Mutations in a nanobody designed against a FecR C-terminal domain-containing protein

The starting design was a 113-residue nanobody (VHH) modelled with all three CDR loops against its target, a FecR C-terminal domain-containing protein from Fusobacterium. All structures and binding effects described here were computed rather than measured.

Target sequence: MKRFTLTIFLILNTLIFSSALNRDIDIIDMPLHEVLAVLSKETGKNLICSKEAKDIVIDTYFNKGEDVNSVLQFLAETYDLSLKKENNTTIFIK

Starting nanobody: DVQLVESGGGLVQPGGSLRLSCAASESISSRDSLAWYRQGPGEQRELVAVIYRKDRTYYADSVKGRFTISRDNAKNMVYLLMSNLRPEDTAVYYCNRRGREPWGQGTQVTVSS

Modelled complex:
């Protein structure tokens, strides 16, 4: 019984979703800089892009509960961008 | 400009399956998203499913678990596999680039007991 209680406590720890999307996000032909503004608001992360990348048109969909770092990596790979982390900022570079 | 031609519709019994096809006339790349819409009698056209880059997908709640959108980029084809069909799935089905004009003729799906 005491071990079962510890299991419940571990399950509760997995409910902290500070790094996961809180809703579905449908992106319809939106420039990258606007997409990053939406994701910054949803995640609290500071997300910006280089001048050369700002107007790349994004068309994709993200599910509620997706890991934020996975979402950022997906955007970079899909649109041929590099990620650079500096302090609390992630920069998308063309 | 790209023309999209729907086919594969027909008459089917409830619980049946049907696969719709969407043929692109030219250079629809894997970078474009394509959608299936449907319009029932006297109703507005509604979004059914979308396929995006890297095969990300969206489904309307009414079809989740029953319909599957897929694509074959080598053939410039998008498919909608419809399973466990219901009478309320009766509609003209359209393949389209996220609501952009022009719309195709569509393909009729009729689910009748």
């Amino acid at each position: 019984m005491k071990r079962f209680t510890l299991t419940i406590f571990l399950i509760l720890n997995t409910l902290i979703f500070s790094s996961a999307l809180n809703r579905d996000i449908d992106i319809i032909d939106m420039p990258l800089h606007e997409v990053l503004a939406v994701l910054s608001k949803e995640t609290g992360k500071n997300l910006i892009c280089s001048k050369e990348a700002k107007d790349i048109v994004i068309d994709t969909y993200f599910n509620k509960g997706e890991d934020v770092n996975s979402v950022l990596q997906f955007l970079a790979e899909t649109y041929d961008l590099s990620l650079k982390k500096e302090n609390n900022t992630t920069i998308f570079i063309k | 400009d790209v023309q999209l031609v729907e086919s594969g519709g027909g008459l089917v019994q409830p619980g049946g399956s049907l696969r719709l096809s969407c043929a692109a006339s030219e250079s629809i790349s894997s970078r474009d998203s394509l959608a299936w819409y449907r319009q029932g009698p006297g109703e507005q056209r509604e979004l059914v499913a979308v396929i995006y880059r890297k095969d990300r997908t969206y489904y309307a709640d009414s079809v989740k678990g029953r319909f599957t959108i897929s694509r074959d980029n080598a053939k410039n084809m998008v498919y909608l596999l419809m399973s466990n069909l219901r009478p309320e799935d009766t509609a003209v089905y359209y393949c389209n680039r996220r609501g952009r004009e022009p719309w195709g003729q569509g393909t009729q799906v009729t689910v009748s007991s």

Residues are numbered sequentially along each chain, not by an antibody scheme. Binder S33 in CDR1 and R98 and R100 in CDR3 faced acidic strand residues of the target, D26, D29 and D59. CDR2 lay across target Y61 and the helix bearing F74, T78 and Y79, with binder R56 forming a salt bridge to target E66. Mutations always refer to the binder, and each trial was compared with the parent, the best design up to that point.

Trial 1 made Y52K/R53E in CDR2. Y52 had hydrogen-bonded to target D26 and rested on D59, T60 and Y61, while R53 lay against target T78 and Y79. The variant ranked lower. It had no reliable pose, so the loss could not be traced to either mutation.

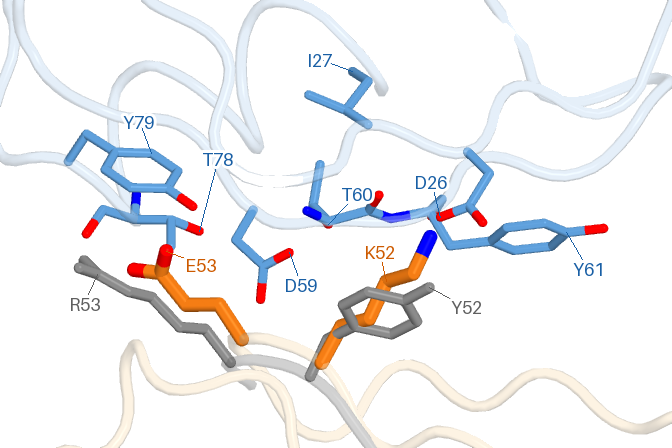
Y52K/R53E laid onto the parent's pose near target D26, Y61 and T78, with old side chains gray, new ones orange and target residues blue. The close-ups each come from a single predicted structure, whose polar contacts are dashed; the text follows the consensus of the predictions, so the two can differ.

Trial 2 tested R98N, replacing an arginine that formed salt bridges with target D26 and D59 and touched I28. Predicted binding was weaker, and the binding mode became uncertain. This parent probably depended on R98 for positive charge between the two aspartates.

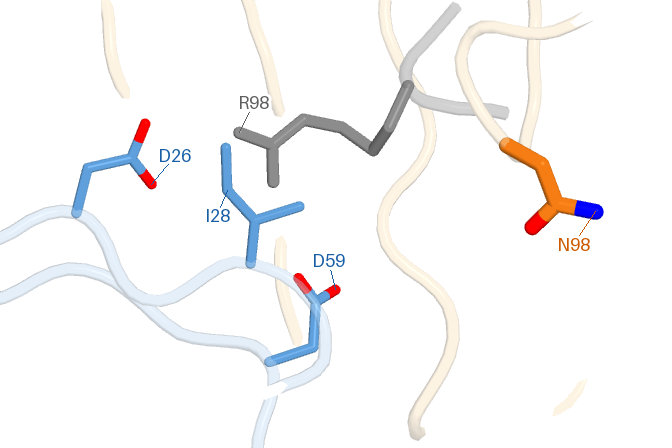
R98N laid onto the parent's pose, with target D26, I28 and D59.

Trial 3, R98E/R100K, changed the same arginine and R100, which paired with target D29. This design ranked below the parent and could not be placed with confidence. Lysine kept the charge at position 100, but glutamate at 98 would likely be repelled by the aspartates.

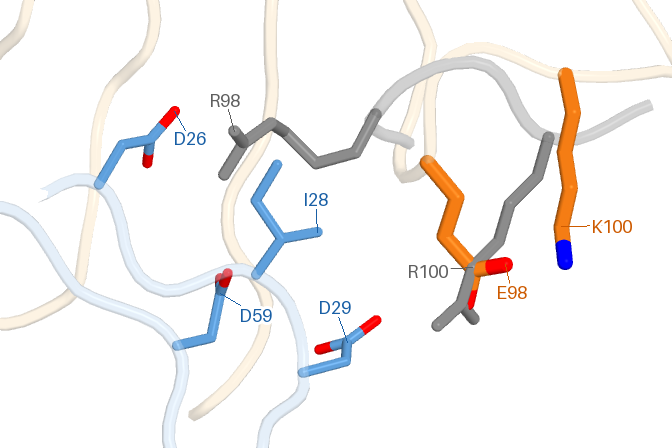
R98E/R100K laid onto the parent's pose, with target D26, D29 and D59.

In trial 4, R31I replaced a CDR1 residue with no consistent target contact. The ranking was essentially unchanged, and the parent was kept. Isoleucine also made no lasting contact, and small gains and losses elsewhere may have cancelled.

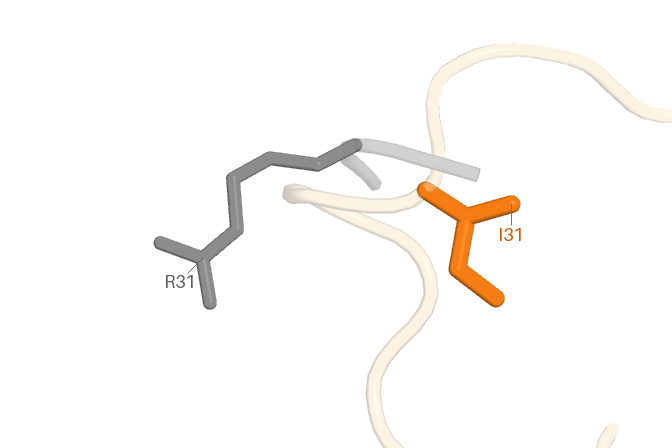
R31I, with no target residue close enough to be drawn.

Trial 5 made Y52M alone, removing the ring that lay on target D59, T60 and Y61 and the hydroxyl that bonded to D26. It ranked lower, with no dependable pose. Methionine cannot replace that hydrogen bond, which may have mattered in this parent.

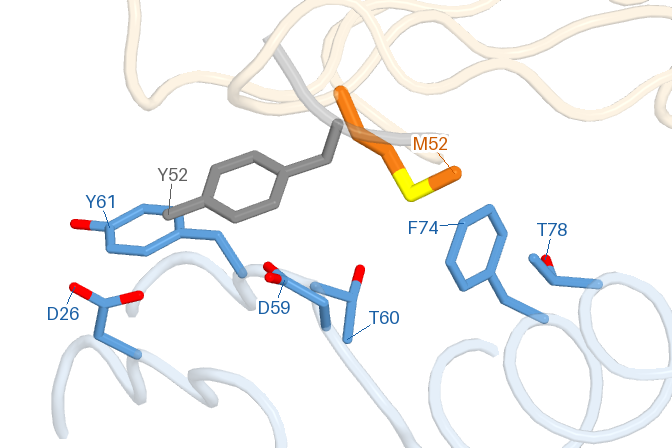
Y52M, with target D26, D59, T60 and Y61.

Trial 6 combined S33R/Y52V. S33 had hydrogen-bonded to target D59, and Y52 to D26 beside its contacts along the strand. Predicted binding was much stronger, and this design became the parent. In a shifted pose, R33 formed a salt bridge with target D26 and lay against I28 and D59, while V52 touched T60, Y61 and F74. Binder R31 now reached target T78 and Y79, and binder V50 met target Y61. Arginine plausibly took over D26 in space freed by the smaller valine, though neither mutation was tested alone.

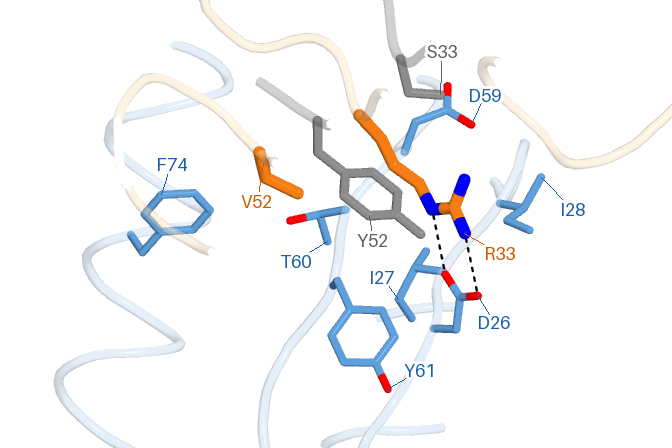
S33R/Y52V, with target D26, I28, D59, T60, Y61 and F74.

Trial 7 introduced Y58L/R98K. In the new parent, Y58 rested on target D24 and Y61, and R98 touched I28 and formed salt bridges with D29 and D59. The variant ranked far lower. L58 still met target Y61 and gained a backbone hydrogen bond to it, but K98 paired only with D29, and the backbone bond from binder T57 to target N63 disappeared. Either loss could have contributed.

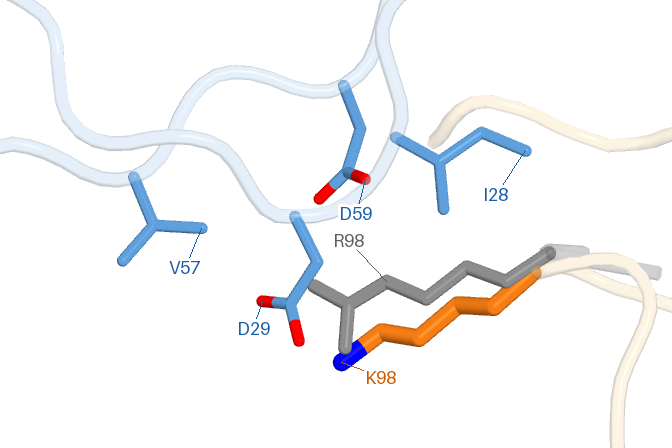
R98K, with target I28, D29, V57 and D59.

Trial 8, Y58D/R98S, replaced the same two residues, the tyrosine on target D24 and Y61 and the arginine between D29 and D59. Predicted binding was far weaker, and no convincing pose emerged. Adding an acid near target D24 while removing a positive charge probably suited this acidic surface poorly.

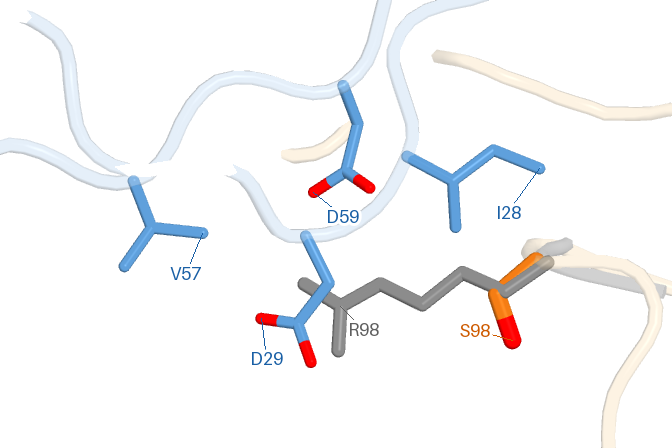
R98S laid onto the parent's pose, with target I28, D29 and D59.

Trial 9 paired R53T/Y58V. R53 had touched target F74 and hydrogen-bonded to T78, and Y58 lay on D24 and Y61. The pair ranked well below the parent. T53 retained only F74 and V58 only Y61, while binder R31 lost target T78 and Y79. A looser hold on the helix may explain the drop, but the two mutations could not be separated.

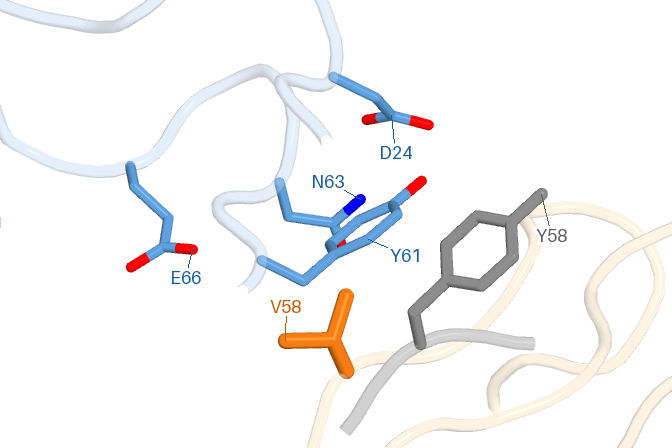
Y58V, with target D24, Y61, N63 and E66.

Trial 10 made R53A alone, shortening the side chain that met target F74 and T78. It ranked about level with the parent and was not kept. A53 still touched target F74, as binder K54 now did, suggesting that the long arginine was dispensable.

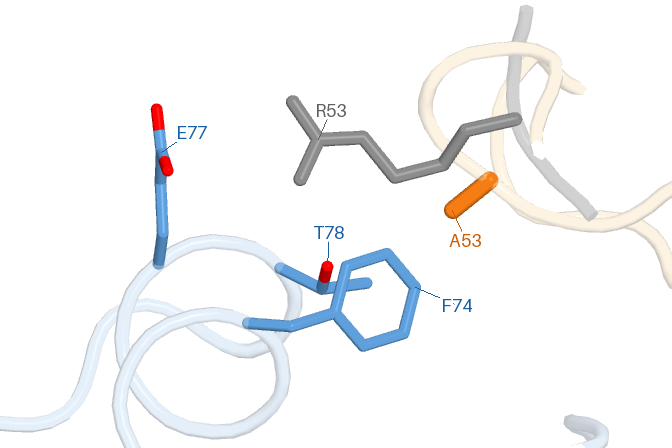
R53A, with target F74, E77 and T78.

Trial 11 tested R31Y/V50H. R31 had hydrogen-bonded to the backbone of target T78 and leaned on Y79, and V50 in CDR2 touched target Y61. The design ranked much lower and lacked a trustworthy pose. Either new ring may have been a poor fit for the space available.

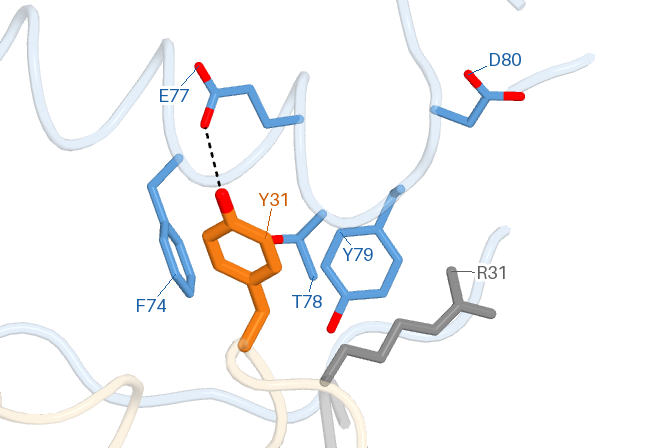
R31Y, with target F74, T78, Y79 and D80.

In trial 12, Y58G removed the side chain lying on target D24 and Y61. This variant ranked far higher and became the parent. G58 only grazed target Y61 and N63, but the pose shifted: binder R33 gained a salt bridge to target D59, R53 reached target Y79 and K54 reached target F74, although R31 left the helix. Removing the side chain may have let the nanobody seat better. Leucine, aspartate and valine had brought no such gain, but each had come with a second mutation.

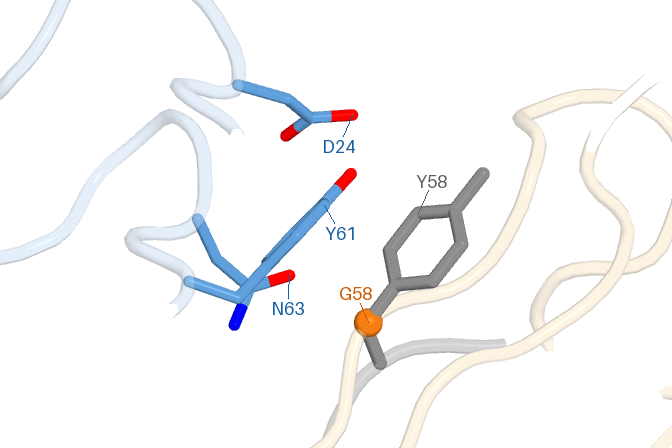
Y58G, with target D24, Y61 and N63.

Trial 13 made R53G/R98E. R53 now lay on target T78 and Y79, and R98 touched I28 and paired with D29. Predicted binding became much weaker. G53 made no regular contact, and E98 kept I28 but sat close to target D29 and D59. Repulsion between the acids was a likely cause, possibly compounded by lost helix contact.

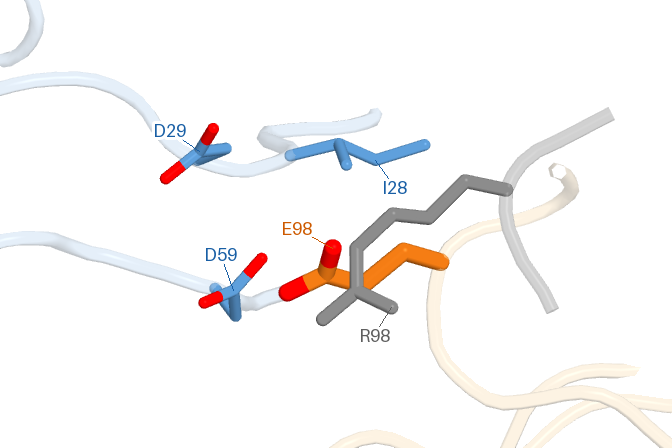
R98E, with target I28, D29 and D59.

Trial 14, V50L, enlarged a side chain in contact with target Y61. The result ranked far below the parent. L50 still touched Y61, while binder R53 lost target Y79 and R100 gained a salt bridge to target D29. These contacts did not explain so large a drop, though the site may have little spare room.

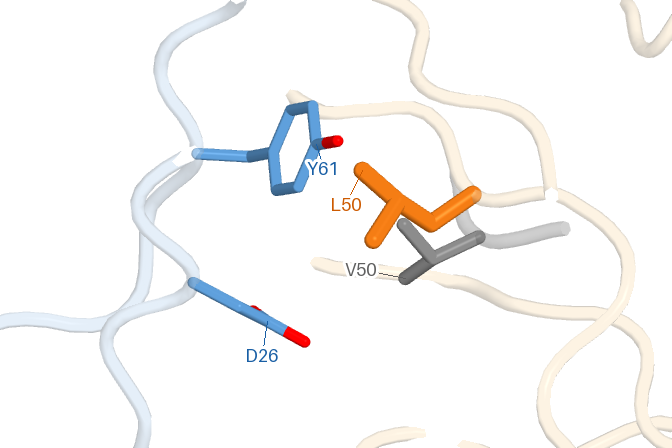
V50L, with target D26 and Y61.

Trial 15 made R33N, replacing the arginine that paired with target D26 and D59 and lay on I28. Predicted binding was far weaker. N33 reached only D59, through a hydrogen bond and packing, and binder R98 switched from target D29 to D26. As a single mutation, this suggested that the length and charge of R33 were central to the interface.

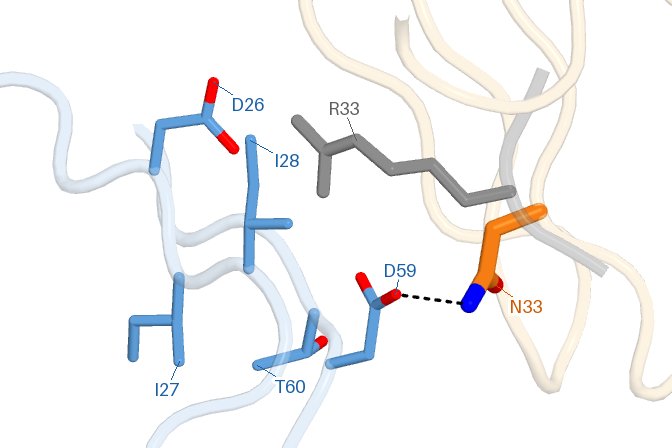
R33N, with target D26, I28 and D59.

Trial 16 tested T57Y/Y59L in CDR2. T57 made a backbone hydrogen bond to target N63, and binder Y59 only brushed target D24, Y61 and N63. The variant ranked much lower. Y57 kept the backbone bond and L59 had no stable contact, but binder R33 lost its salt bridge to target D59 and the helix contacts rearranged. The effect was probably indirect, perhaps through the shape of the loop.

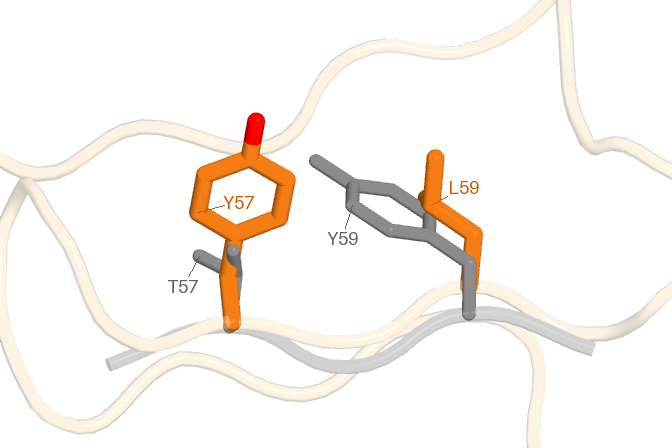
T57Y/Y59L, with no target residue close enough to be drawn.

Trial 17 combined R53A/R98N, removing the arginine on target T78 and Y79 and the one beside target I28 and D29. It ranked higher and became the parent. A53 sat against target F74 and T78, N98 touched target D59, and binder R31 returned to target T78 and Y79. R33 lost its salt bridge to D59 but kept the one to D26. Its presence may explain why R98N, unfavorable in trial 2, was now tolerated. Neither mutation was tried alone in this parent, so the gain belonged to the pair.

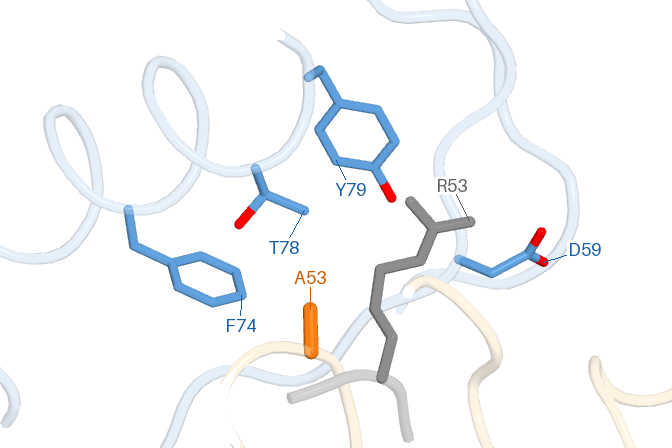
R53A, with target D59, F74, T78 and Y79.

Trial 18 made Y59D/G99S. Binder Y59 had no persistent target contact, and G99 in CDR3 barely reached target I28. Predicted binding was weaker, so the parent was retained. S99 settled against I28 and the new aspartate made no steady contact, while binder R31 lost packing on target T78 and K54 lost target F74. The contacts did not show which mutation was responsible.

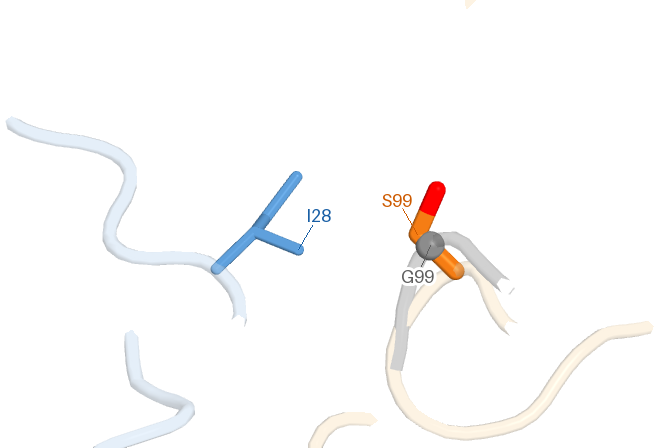
G99S, with target I28.

The best design was that of trial 17, carrying S33R/Y52V/R53A/Y58G/R98N. It ranked far higher than the starting design and had a confidently predicted interface.

Final nanobody: DVQLVESGGGLVQPGGSLRLSCAASESISSRDRLAWYRQGPGEQRELVAVIVAKDRTGYADSVKGRFTISRDNAKNMVYLLMSNLRPEDTAVYYCNRNGREPWGQGTQVTVSS

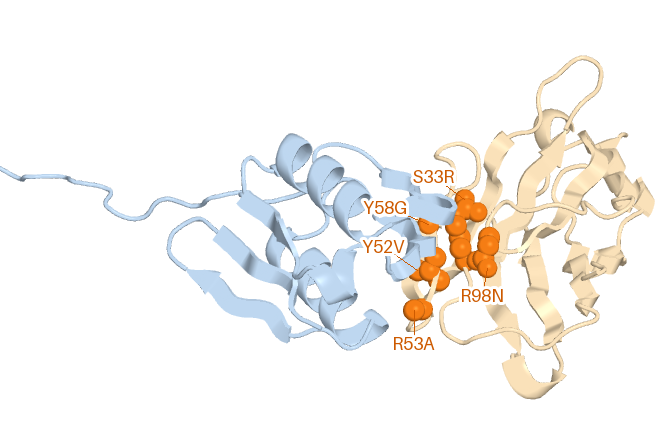
The final complex, with the target pale blue, the binder pale orange and side chains that differ from the start as orange spheres.

The predictions favored a binder that met the target's acidic strands with long, positive side chains, above all R33 at target D26, with R100 at target D29. Binder R56 paired with target E66 and lay on F62 and F74, and the backbone of binder T57 bonded to target N63. Along the helix, binder R31 reached target T78, Y79 and the adjoining D80, while K54 touched F74. Between these anchors, small residues were favored: V50 on target Y61, V52 on T60, A53 on F74 and T78, and glycine at binder position 58. Neutral asparagine at binder position 98 was favored only in a design that also had R33 and A53. The predictions argued against shortening R33, enlarging V50 or placing an acid at position 98, and both variants that replaced binder Y59 ranked lower despite its lack of firm contact.